# Side-chain replacements in a nanobody against a glutaredoxin family protein

The target is a glutaredoxin family protein from Candidatus Marinimicrobia, and the sequence may represent a single domain. The binder is a nanobody of 121 residues, numbered sequentially along its chain.

Target sequence: MIKHYPLLRFYTKENCQLCNVALEIVKRVAKKLKFTLETVDITQSDDLMMKYGIEIPVIEIDGNLEFKNEVNEKDLLRSIKKYSTEYVT

Starting binder: QVQLVESGGGLVQAGGSLRLSCAASGFTRGIIEERWYRQAPGKEREWVAAIDAEGGDTYYADSVKGRFTISRDNAKNTVYLQMNSLKPEDTAVYYCNVADDKDGEFYIPYWGQGTQVTVSA

Predicted starting complex, target first:
């Protein structure tokens, strides 16, 4: 069975303890499920700072907002699986 | 190291067609999936279509299924997105992307710079 490998965008900045905790969870999930990971430093964009500055870490999967502030492993696994399901060829 | 260059974007009337191209150059070892994403103004970048690098199986977001076709020309190292029955809501910058198994821990995305598609009513 062939799967799409969802894009996980992880919005973060330096000196963010909640972001570090969430990233460790992302790394644990990466050992169980396949996905692409892109980290986004929100301090590189005024728009991102306005949008997510008090909500980081923020996780989007294939462009859909899934988590703000906190994430746990079980919920992250479930969310990623939602986007990597059956395909029409 | 790897470079992706999109082309073929433009202005088209609703109901019309466009064909986007994504030419890959540089070293592409480890690529497992080639994809198109798009981003409309004020929205997040969303997945559109994918093609498996190994088996050539294709996958589509529900919003484009039946209208868009992704394909690959291995001789030219180029991926195409044929877009038919275009609607104004398809207006976006379209990005070519590859998923690379370089790190072994994560698949790593590499992006092109994007090509604008504008669909007028």
């Amino acid at each position: 069975m062939i799967k799409h490998y969802p894009l996980l965008r992880f919005y973060t900045k330096e000196n963010c303890q909640l972001c570090n905790v969430a990233l460790e969870i992302v790394k644990r999930v990466a050992k169980k499920l396949k996905f692409t990971l892109e980290t986004v430093d929100i301090t590189q964009s005024d728009d991102l700072m306005m949008k997510y500055g008090i909500e980081i870490p923020v996780i989007e999967i294939d462009g859909n907002l899934e988590f703000k502030n906190e994430v746990n492993e079980k919920d992250l696994l479930r969310s990623i699986k939602k986007y990597s399901t059956e395909y029409v060829t | 190291q790897v470079q992706l260059v999109e082309s073929g974007g433009g202005l088209v009337q609703a109901g019309g067609s466009l064909r986007l191209s994504c030419a890959a150059s540089g070293f592409t070892r480890g690529i497992i999936e080639e994809r198109w994403y798009r981003q409309a103004p004020g929205k997040e970048r969303e997945w559109v279509a994918a093609i498996d690098a190994e088996g050539g199986d294709t996958y589509y977001a529900d919003s484009v299924k039946g209208r868009f076709t992704i394909s690959r020309d291995n001789a030219k190292n180029t991926v195409y997105l044929q877009m038919n029955s275009l609607k104004p809501e398809d207006t976006a910058v379209y990005y070519c992307n590859v998923a690379d198994d370089k790190d072994g821990e994560f698949y790593i995305p590499y992006w092109g710079q994007g090509t604008q598609v504008t669909v007028s009513a």

The site spans the target's N-terminal loop, the strands bearing L7 and T36 to E38, and neighboring helices and loops. The binder meets it with its three variable loops (CDR1, CDR2 and CDR3) and part of its framework. All structures and binding effects here are computed, not measured, and may be mistaken.

Each variant is built from, and compared with, the best design so far, called the reference. Initially this is the starting binder.

## F106->N

When introduced into this binder, F106->N impairs predicted binding. In CDR3, F106 lies against target K27, A30, F35 and L37, whereas the variant cannot be placed reliably on the target. A small, polar amide is probably a poor substitute for a ring on this largely hydrophobic patch.

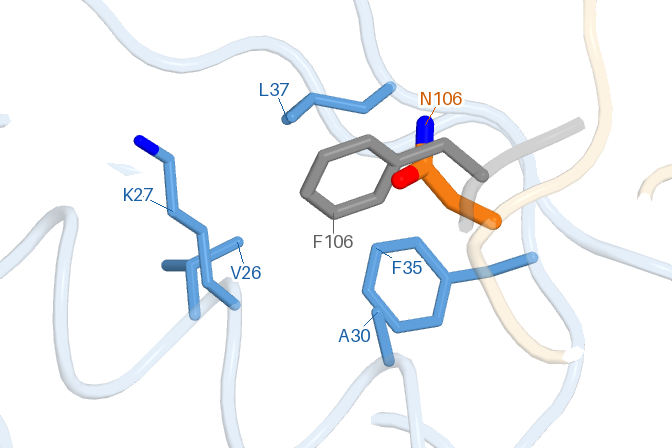
F106->N, with the old side chain in gray, the new one in orange, and target V26, K27, A30, F35 and L37 in blue. Throughout, dashed lines are the polar contacts of just the one model drawn; a bond that most other predictions lack is treated as absent in the text.

## D57->Y

In silico, the D57->Y variant's affinity is about on par with the reference. D57, in CDR2, has no lasting contact with the target. Tyrosine reaches target I2 and Y87, and binder Y59 also meets target H4, but these additions bring no clear benefit, and the replacement is not kept.

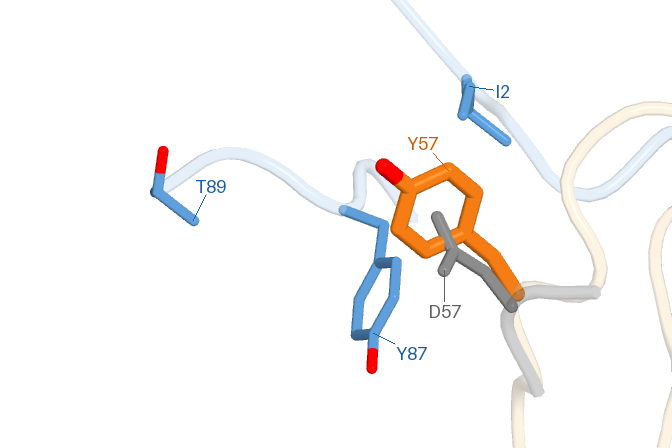
D57->Y beside target I2, Y87 and T89.

## R35->Y and P109->L

The binder carrying R35->Y and P109->L falls far below the reference in predicted binding. R35, in CDR1, hydrogen-bonds to target T36, while P109, in CDR3, rests on target L7, T36 and L37. No dependable complex emerges. Losing either arginine's polar contact or proline's compact, rigid ring could be responsible.

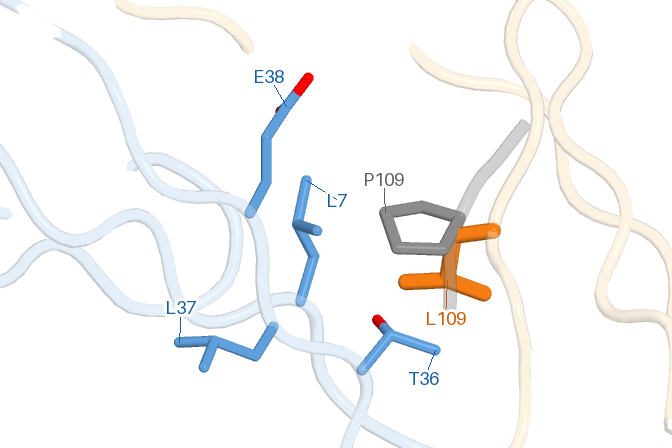
P109->L laid onto the reference pose, with target L7, T36, L37 and E38.

## A99->T and I108->L

The computed verdict on A99->T with I108->L is strongly detrimental. Both original CDR3 residues only graze target T36, yet the variant has no well-defined binding mode. Such slight contacts do not explain the loss, though altered branching might disturb the loop's shape.

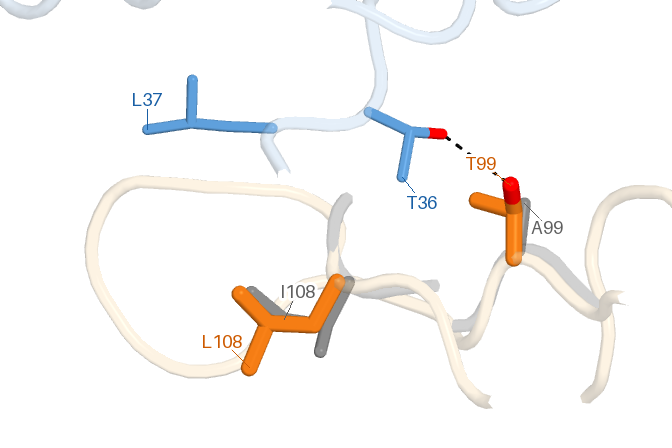
A99->T and I108->L near target T36 and L37.

## Y59->W

The Y59->W variant is predicted to bind about as tightly as the reference. In CDR2, Y59 contacts target I2. The larger indole extends to target K3, H4 and T85 and hydrogen-bonds to T85, while binder E44 loses contact with target G63. Broader coverage yields no clear gain, so the reference stands.

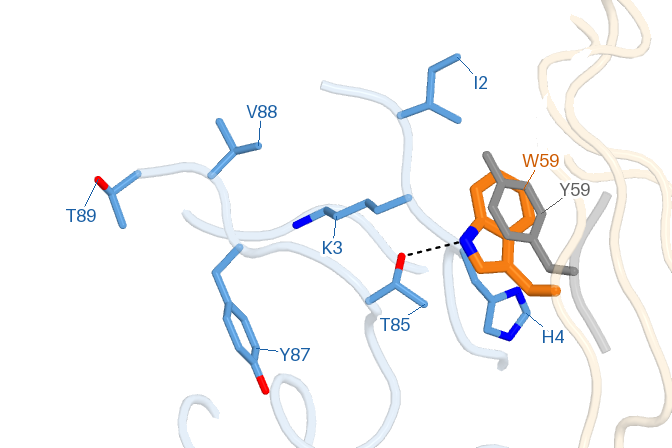
Y59->W among target I2, K3, H4, T85 and Y87.

## R35->L and P109->M

The predicted outcome of R35->L with P109->M is a large loss of binding, with no convincing pose. Leucine cannot reproduce arginine's hydrogen bond to target T36, and methionine puts a long, flexible chain where proline meets the target's strands. Again, the two effects cannot be separated.

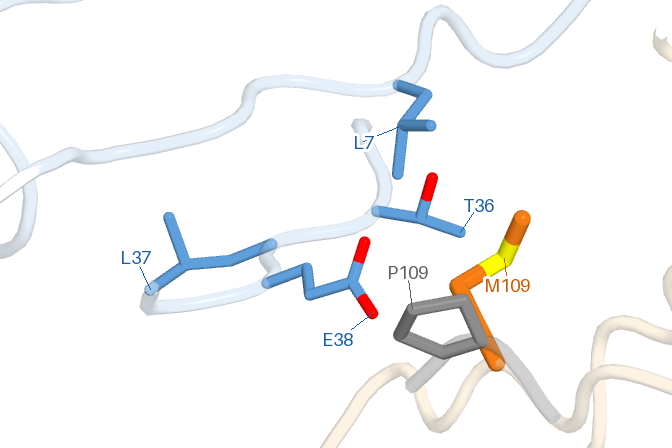
P109->M overlaid on the reference pose, with target L7, T36, L37 and E38.

## E33->N

Introducing E33->N severely impairs modelled binding. E33, in CDR1, lies against target H4 and Y5, forming hydrogen bonds to H4 and the backbone of Y5. The variant's placement is uncertain. Asparagine is shorter and uncharged, so it plausibly lacks the reach or acceptor strength to hold this loop.

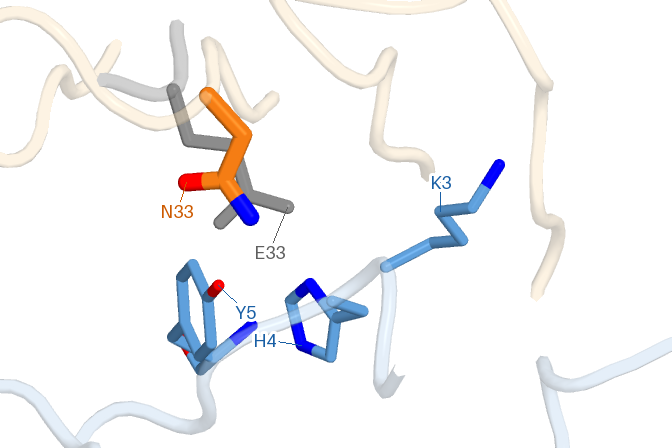
E33->N beside target K3, H4 and Y5.

## R35->F

In silico, the R35->F variant's affinity declines steeply relative to the reference. Phenylalanine cannot hydrogen-bond to target T36, and no reliable complex forms in the model. This single replacement suggests that position 35 needs arginine's long, polar side chain. Its removal might also suffice to explain the earlier losses with tyrosine and leucine.

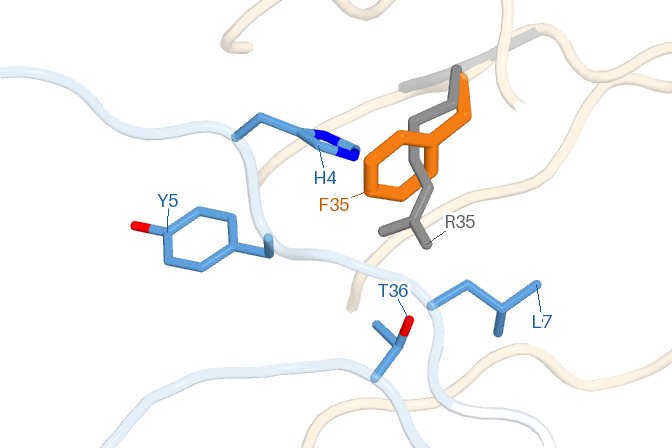
R35->F laid onto the reference pose, with target H4, Y5, L7 and T36.

## Y107->F

The binder carrying Y107->F outperforms the reference in predicted binding. In CDR3, both rings contact target Y5, K34, F35 and T36, and both residues form backbone-to-backbone hydrogen bonds with target F35 and L37. Removing the hydroxyl costs a hydrogen bond to target K34, but binder Y37 gains packing against target D62, and binder P109 against target E38.

The hydroxyl thus appears dispensable, and its absence may let the binder settle more closely. This variant becomes the reference.

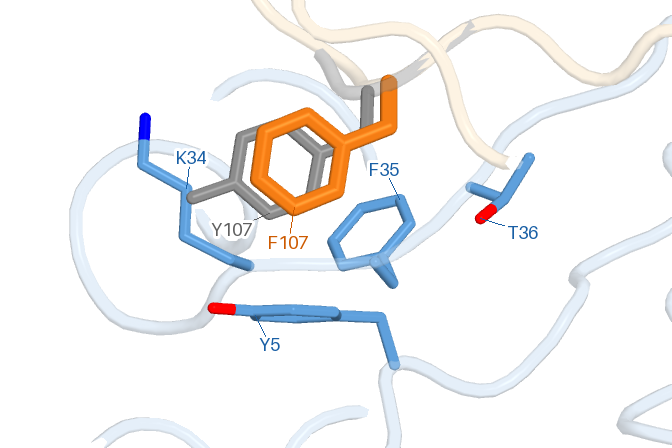
Y107->F with target Y5, K34, F35 and T36.

## D57->Y and Y59->W

The computed verdict on D57->Y with Y59->W is beneficial. In the current reference, D57 makes no lasting contact and Y59 touches target K3, H4 and T85. Now Y57 meets target I2 and Y87, while W59 covers I2, K3, H4, T85 and Y87 and hydrogen-bonds to the T85 backbone. Binder E33 loses its packing against target Y5.

Neither replacement helped alone in the starting binder. The rings may cooperate in covering the target's two terminal segments, although the presence of F107 could also matter. Both are carried forward.

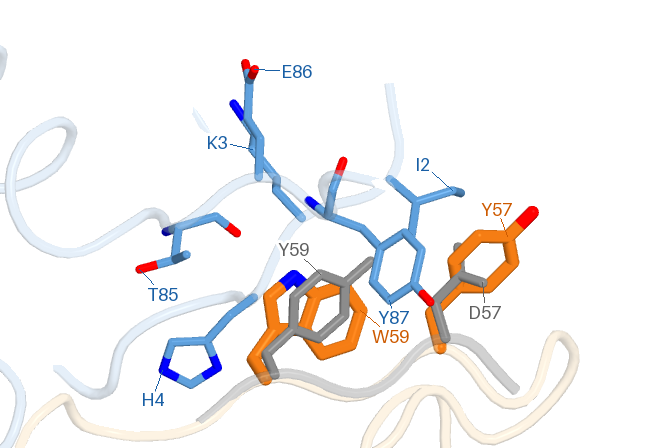
D57->Y and Y59->W with target I2, K3, H4, T85, E86 and Y87.

## I108->L

The I108->L variant is predicted to bind less tightly than the reference. Isoleucine brushes target T36, and leucine brushes both T36 and L37, so the contacts offer little explanation. Isoleucine's branching near the backbone may favor the extended shape of this part of CDR3, and I108 is retained.

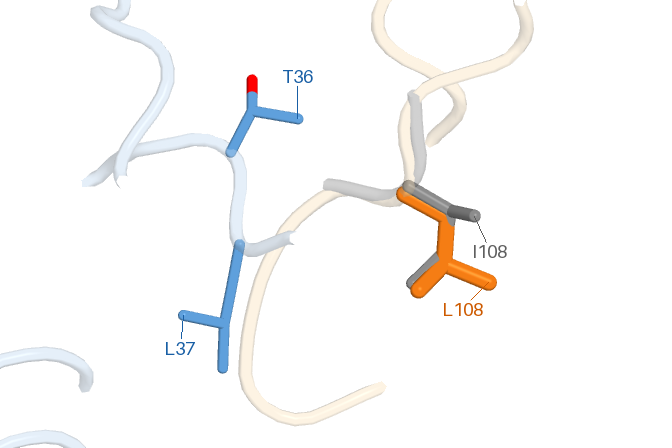
I108->L near target T36 and L37.

## Y57->L and P109->W

The predicted outcome of Y57->L with P109->W is a large loss. Y57 covers target I2 and Y87, P109 fits against target L7, T36, L37 and E38, and the variant finds no dependable pose. Leucine offers less flat surface than tyrosine, while tryptophan may crowd the strands. Either could contribute.

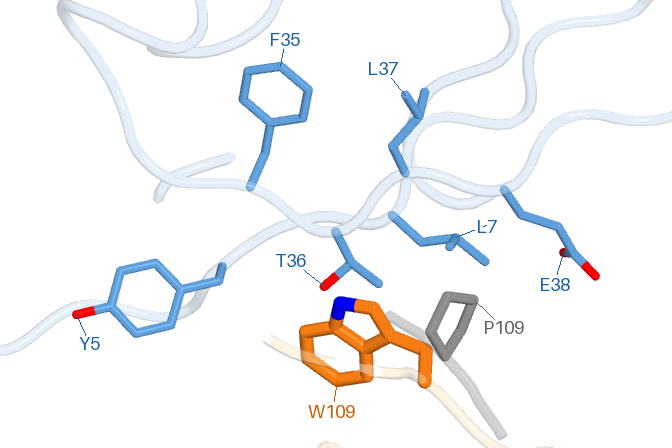
P109->W overlaid on the reference pose, with target Y5, L7 and F35 to E38.

## Y57->L and G104->Y

Together, Y57->L and G104->Y greatly impair predicted binding, leaving the complex poorly defined. The ring against target I2 and Y87 is again removed. G104 has no persistent target contact, but glycine may permit a CDR3 turn that tyrosine resists. Since the binder is modelled in complex even with aspartate at 57, losing that ring may not be the whole explanation.

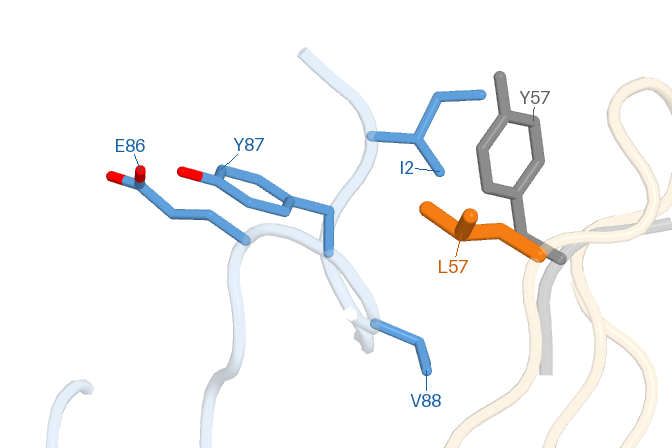
Y57->L beside target I2, E86, Y87 and V88.

## I108->V and P109->F

In silico, affinity drops far below the reference with I108->V and P109->F, and no trustworthy pose remains. Valine shortens a side chain that scarcely reaches target T36, while phenylalanine adds bulk against target L7 and T36 to E38. Every variant lacking P109 has fared badly, which suggests that proline suits this surface, but each also carries a second replacement.

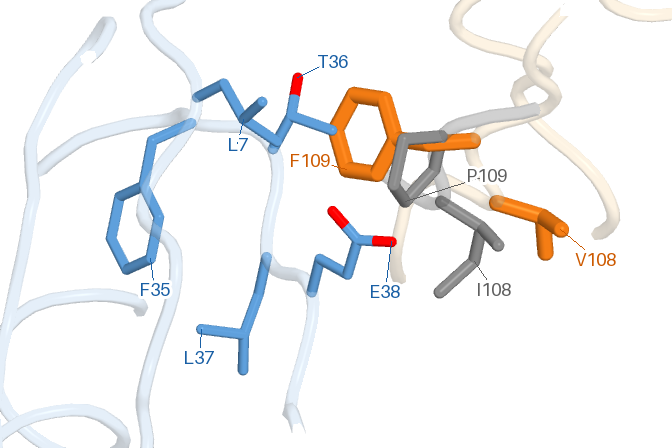
I108->V and P109->F laid onto the reference pose, with target L7 and F35 to E38.

## I32->V and F106->Y

The binder carrying I32->V and F106->Y surpasses the reference in modelled binding. In CDR1, valine preserves isoleucine's contact with target Y5, and binder E33 regains its packing there. Y106 contacts target A30 and L37, just as F106 does in the reference.

The smaller valine may give E33 room, and tyrosine keeps the ring that asparagine lacked at 106. Neither can be credited separately, and both enter the reference.

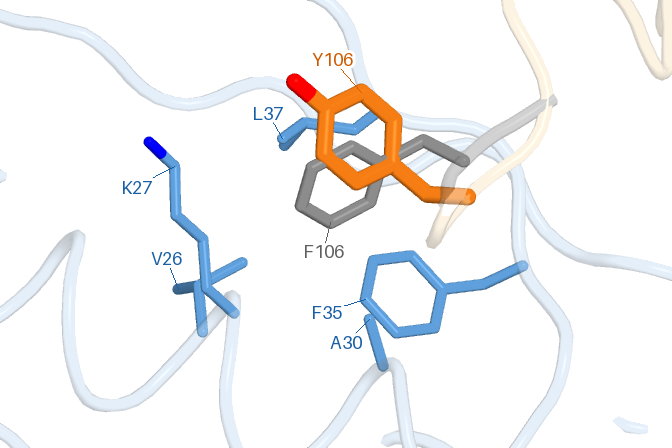
F106->Y with target V26, K27, A30, F35 and L37.

## E105->D

The computed verdict on E105->D is favorable. In CDR3, E105 only skims target K27, A30, K31 and K34. Aspartate sits against A30 and forms a salt bridge with K31. The charge is unchanged, so the shorter, less flexible side chain probably positions it better on this lysine-rich helix. D105 is kept.

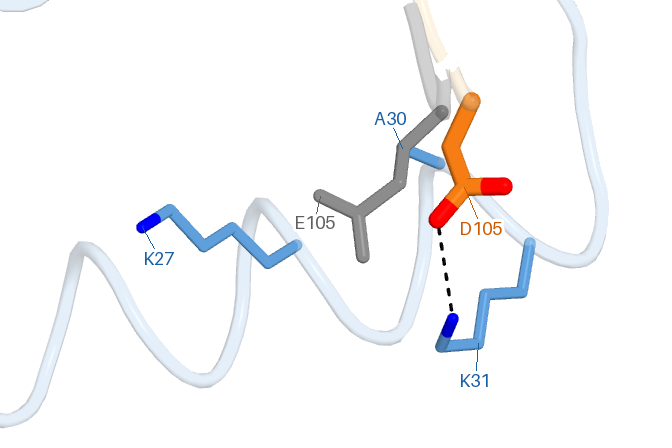
E105->D beside target K27, A30 and K31.

## E33->H and A99->T

The variant with E33->H and A99->T is predicted to bind far less tightly than the reference, and its pose is unresolved. Histidine removes the carboxylate that engages target H4 and the Y5 backbone, while threonine enlarges a residue that hardly touches target T36. The result echoes E33->N, but A99->T also occurred in an earlier large loss, so either may contribute.

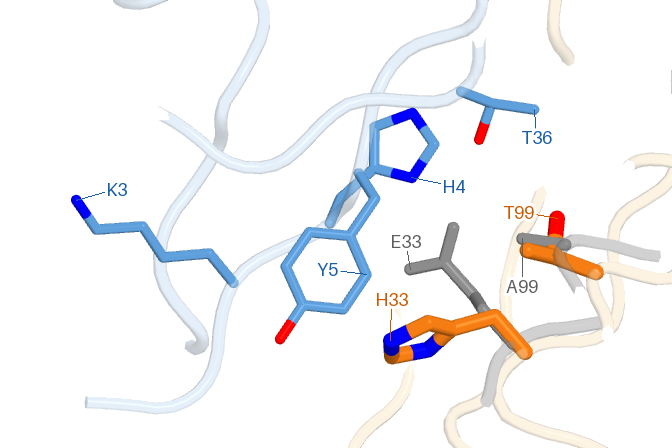
E33->H and A99->T overlaid on the reference pose, with target K3, H4, Y5 and T36.

## The final design

The best design carries I32->V, D57->Y, Y59->W, E105->D, F106->Y and Y107->F. Its interface is modelled with confidence, and its predicted binding is far better than that of the starting binder.

Final sequence: QVQLVESGGGLVQAGGSLRLSCAASGFTRGIVEERWYRQAPGKEREWVAAIDAEGGYTWYADSVKGRFTISRDNAKNTVYLQMNSLKPEDTAVYYCNVADDKDGDYFIPYWGQGTQVTVSA

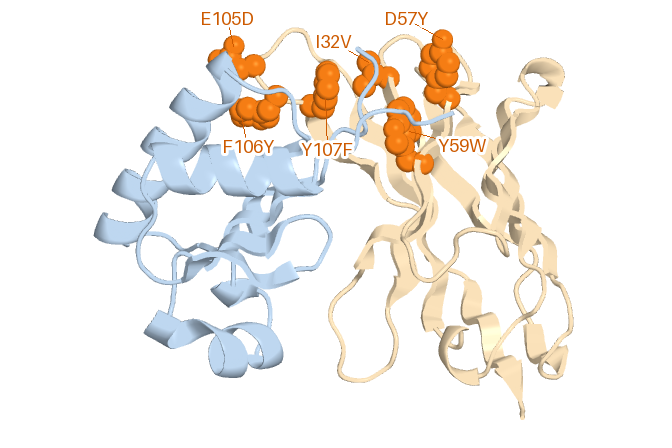
The final complex, with the target in pale blue, the binder in pale orange and the side chains that differ from the start as orange spheres.

## What this target wants from a binder

The predictions favor a polar center flanked by aromatic rings. At the center, binder E33 hydrogen-bonds to target H4 and the Y5 backbone, and binder R35 to target T36 and the same Y5 backbone. Beside them, V32 supplies a small hydrophobic contact with target Y5.

On one flank, the models favor Y57 and W59 together, covering target I2 to H4, T85 and Y87. On the other, they favor a short acid at 105 for target K31, an aromatic ring at 106 for target A30 and L37, and phenylalanine at 107, whose backbone pairs with target F35 and L37. Isoleucine is preferred to leucine at 108, and compact P109 appears well suited to the target's strands.

The framework completes the modelled interface, although no variant tests it. Binder Y37 and W111 contact target L7 and hydrogen-bond to target D62 and E38, respectively. Binder W47 rests on target H4 and D62, and binder E44 forms a salt bridge with target K51.

The predictions argue most directly against asparagine at 33 or 106, phenylalanine at 35 and leucine at 108. Larger residues at 109, histidine at 33, threonine at 99, leucine at 57 and tyrosine at 104 are also best avoided, though that evidence comes only from paired replacements.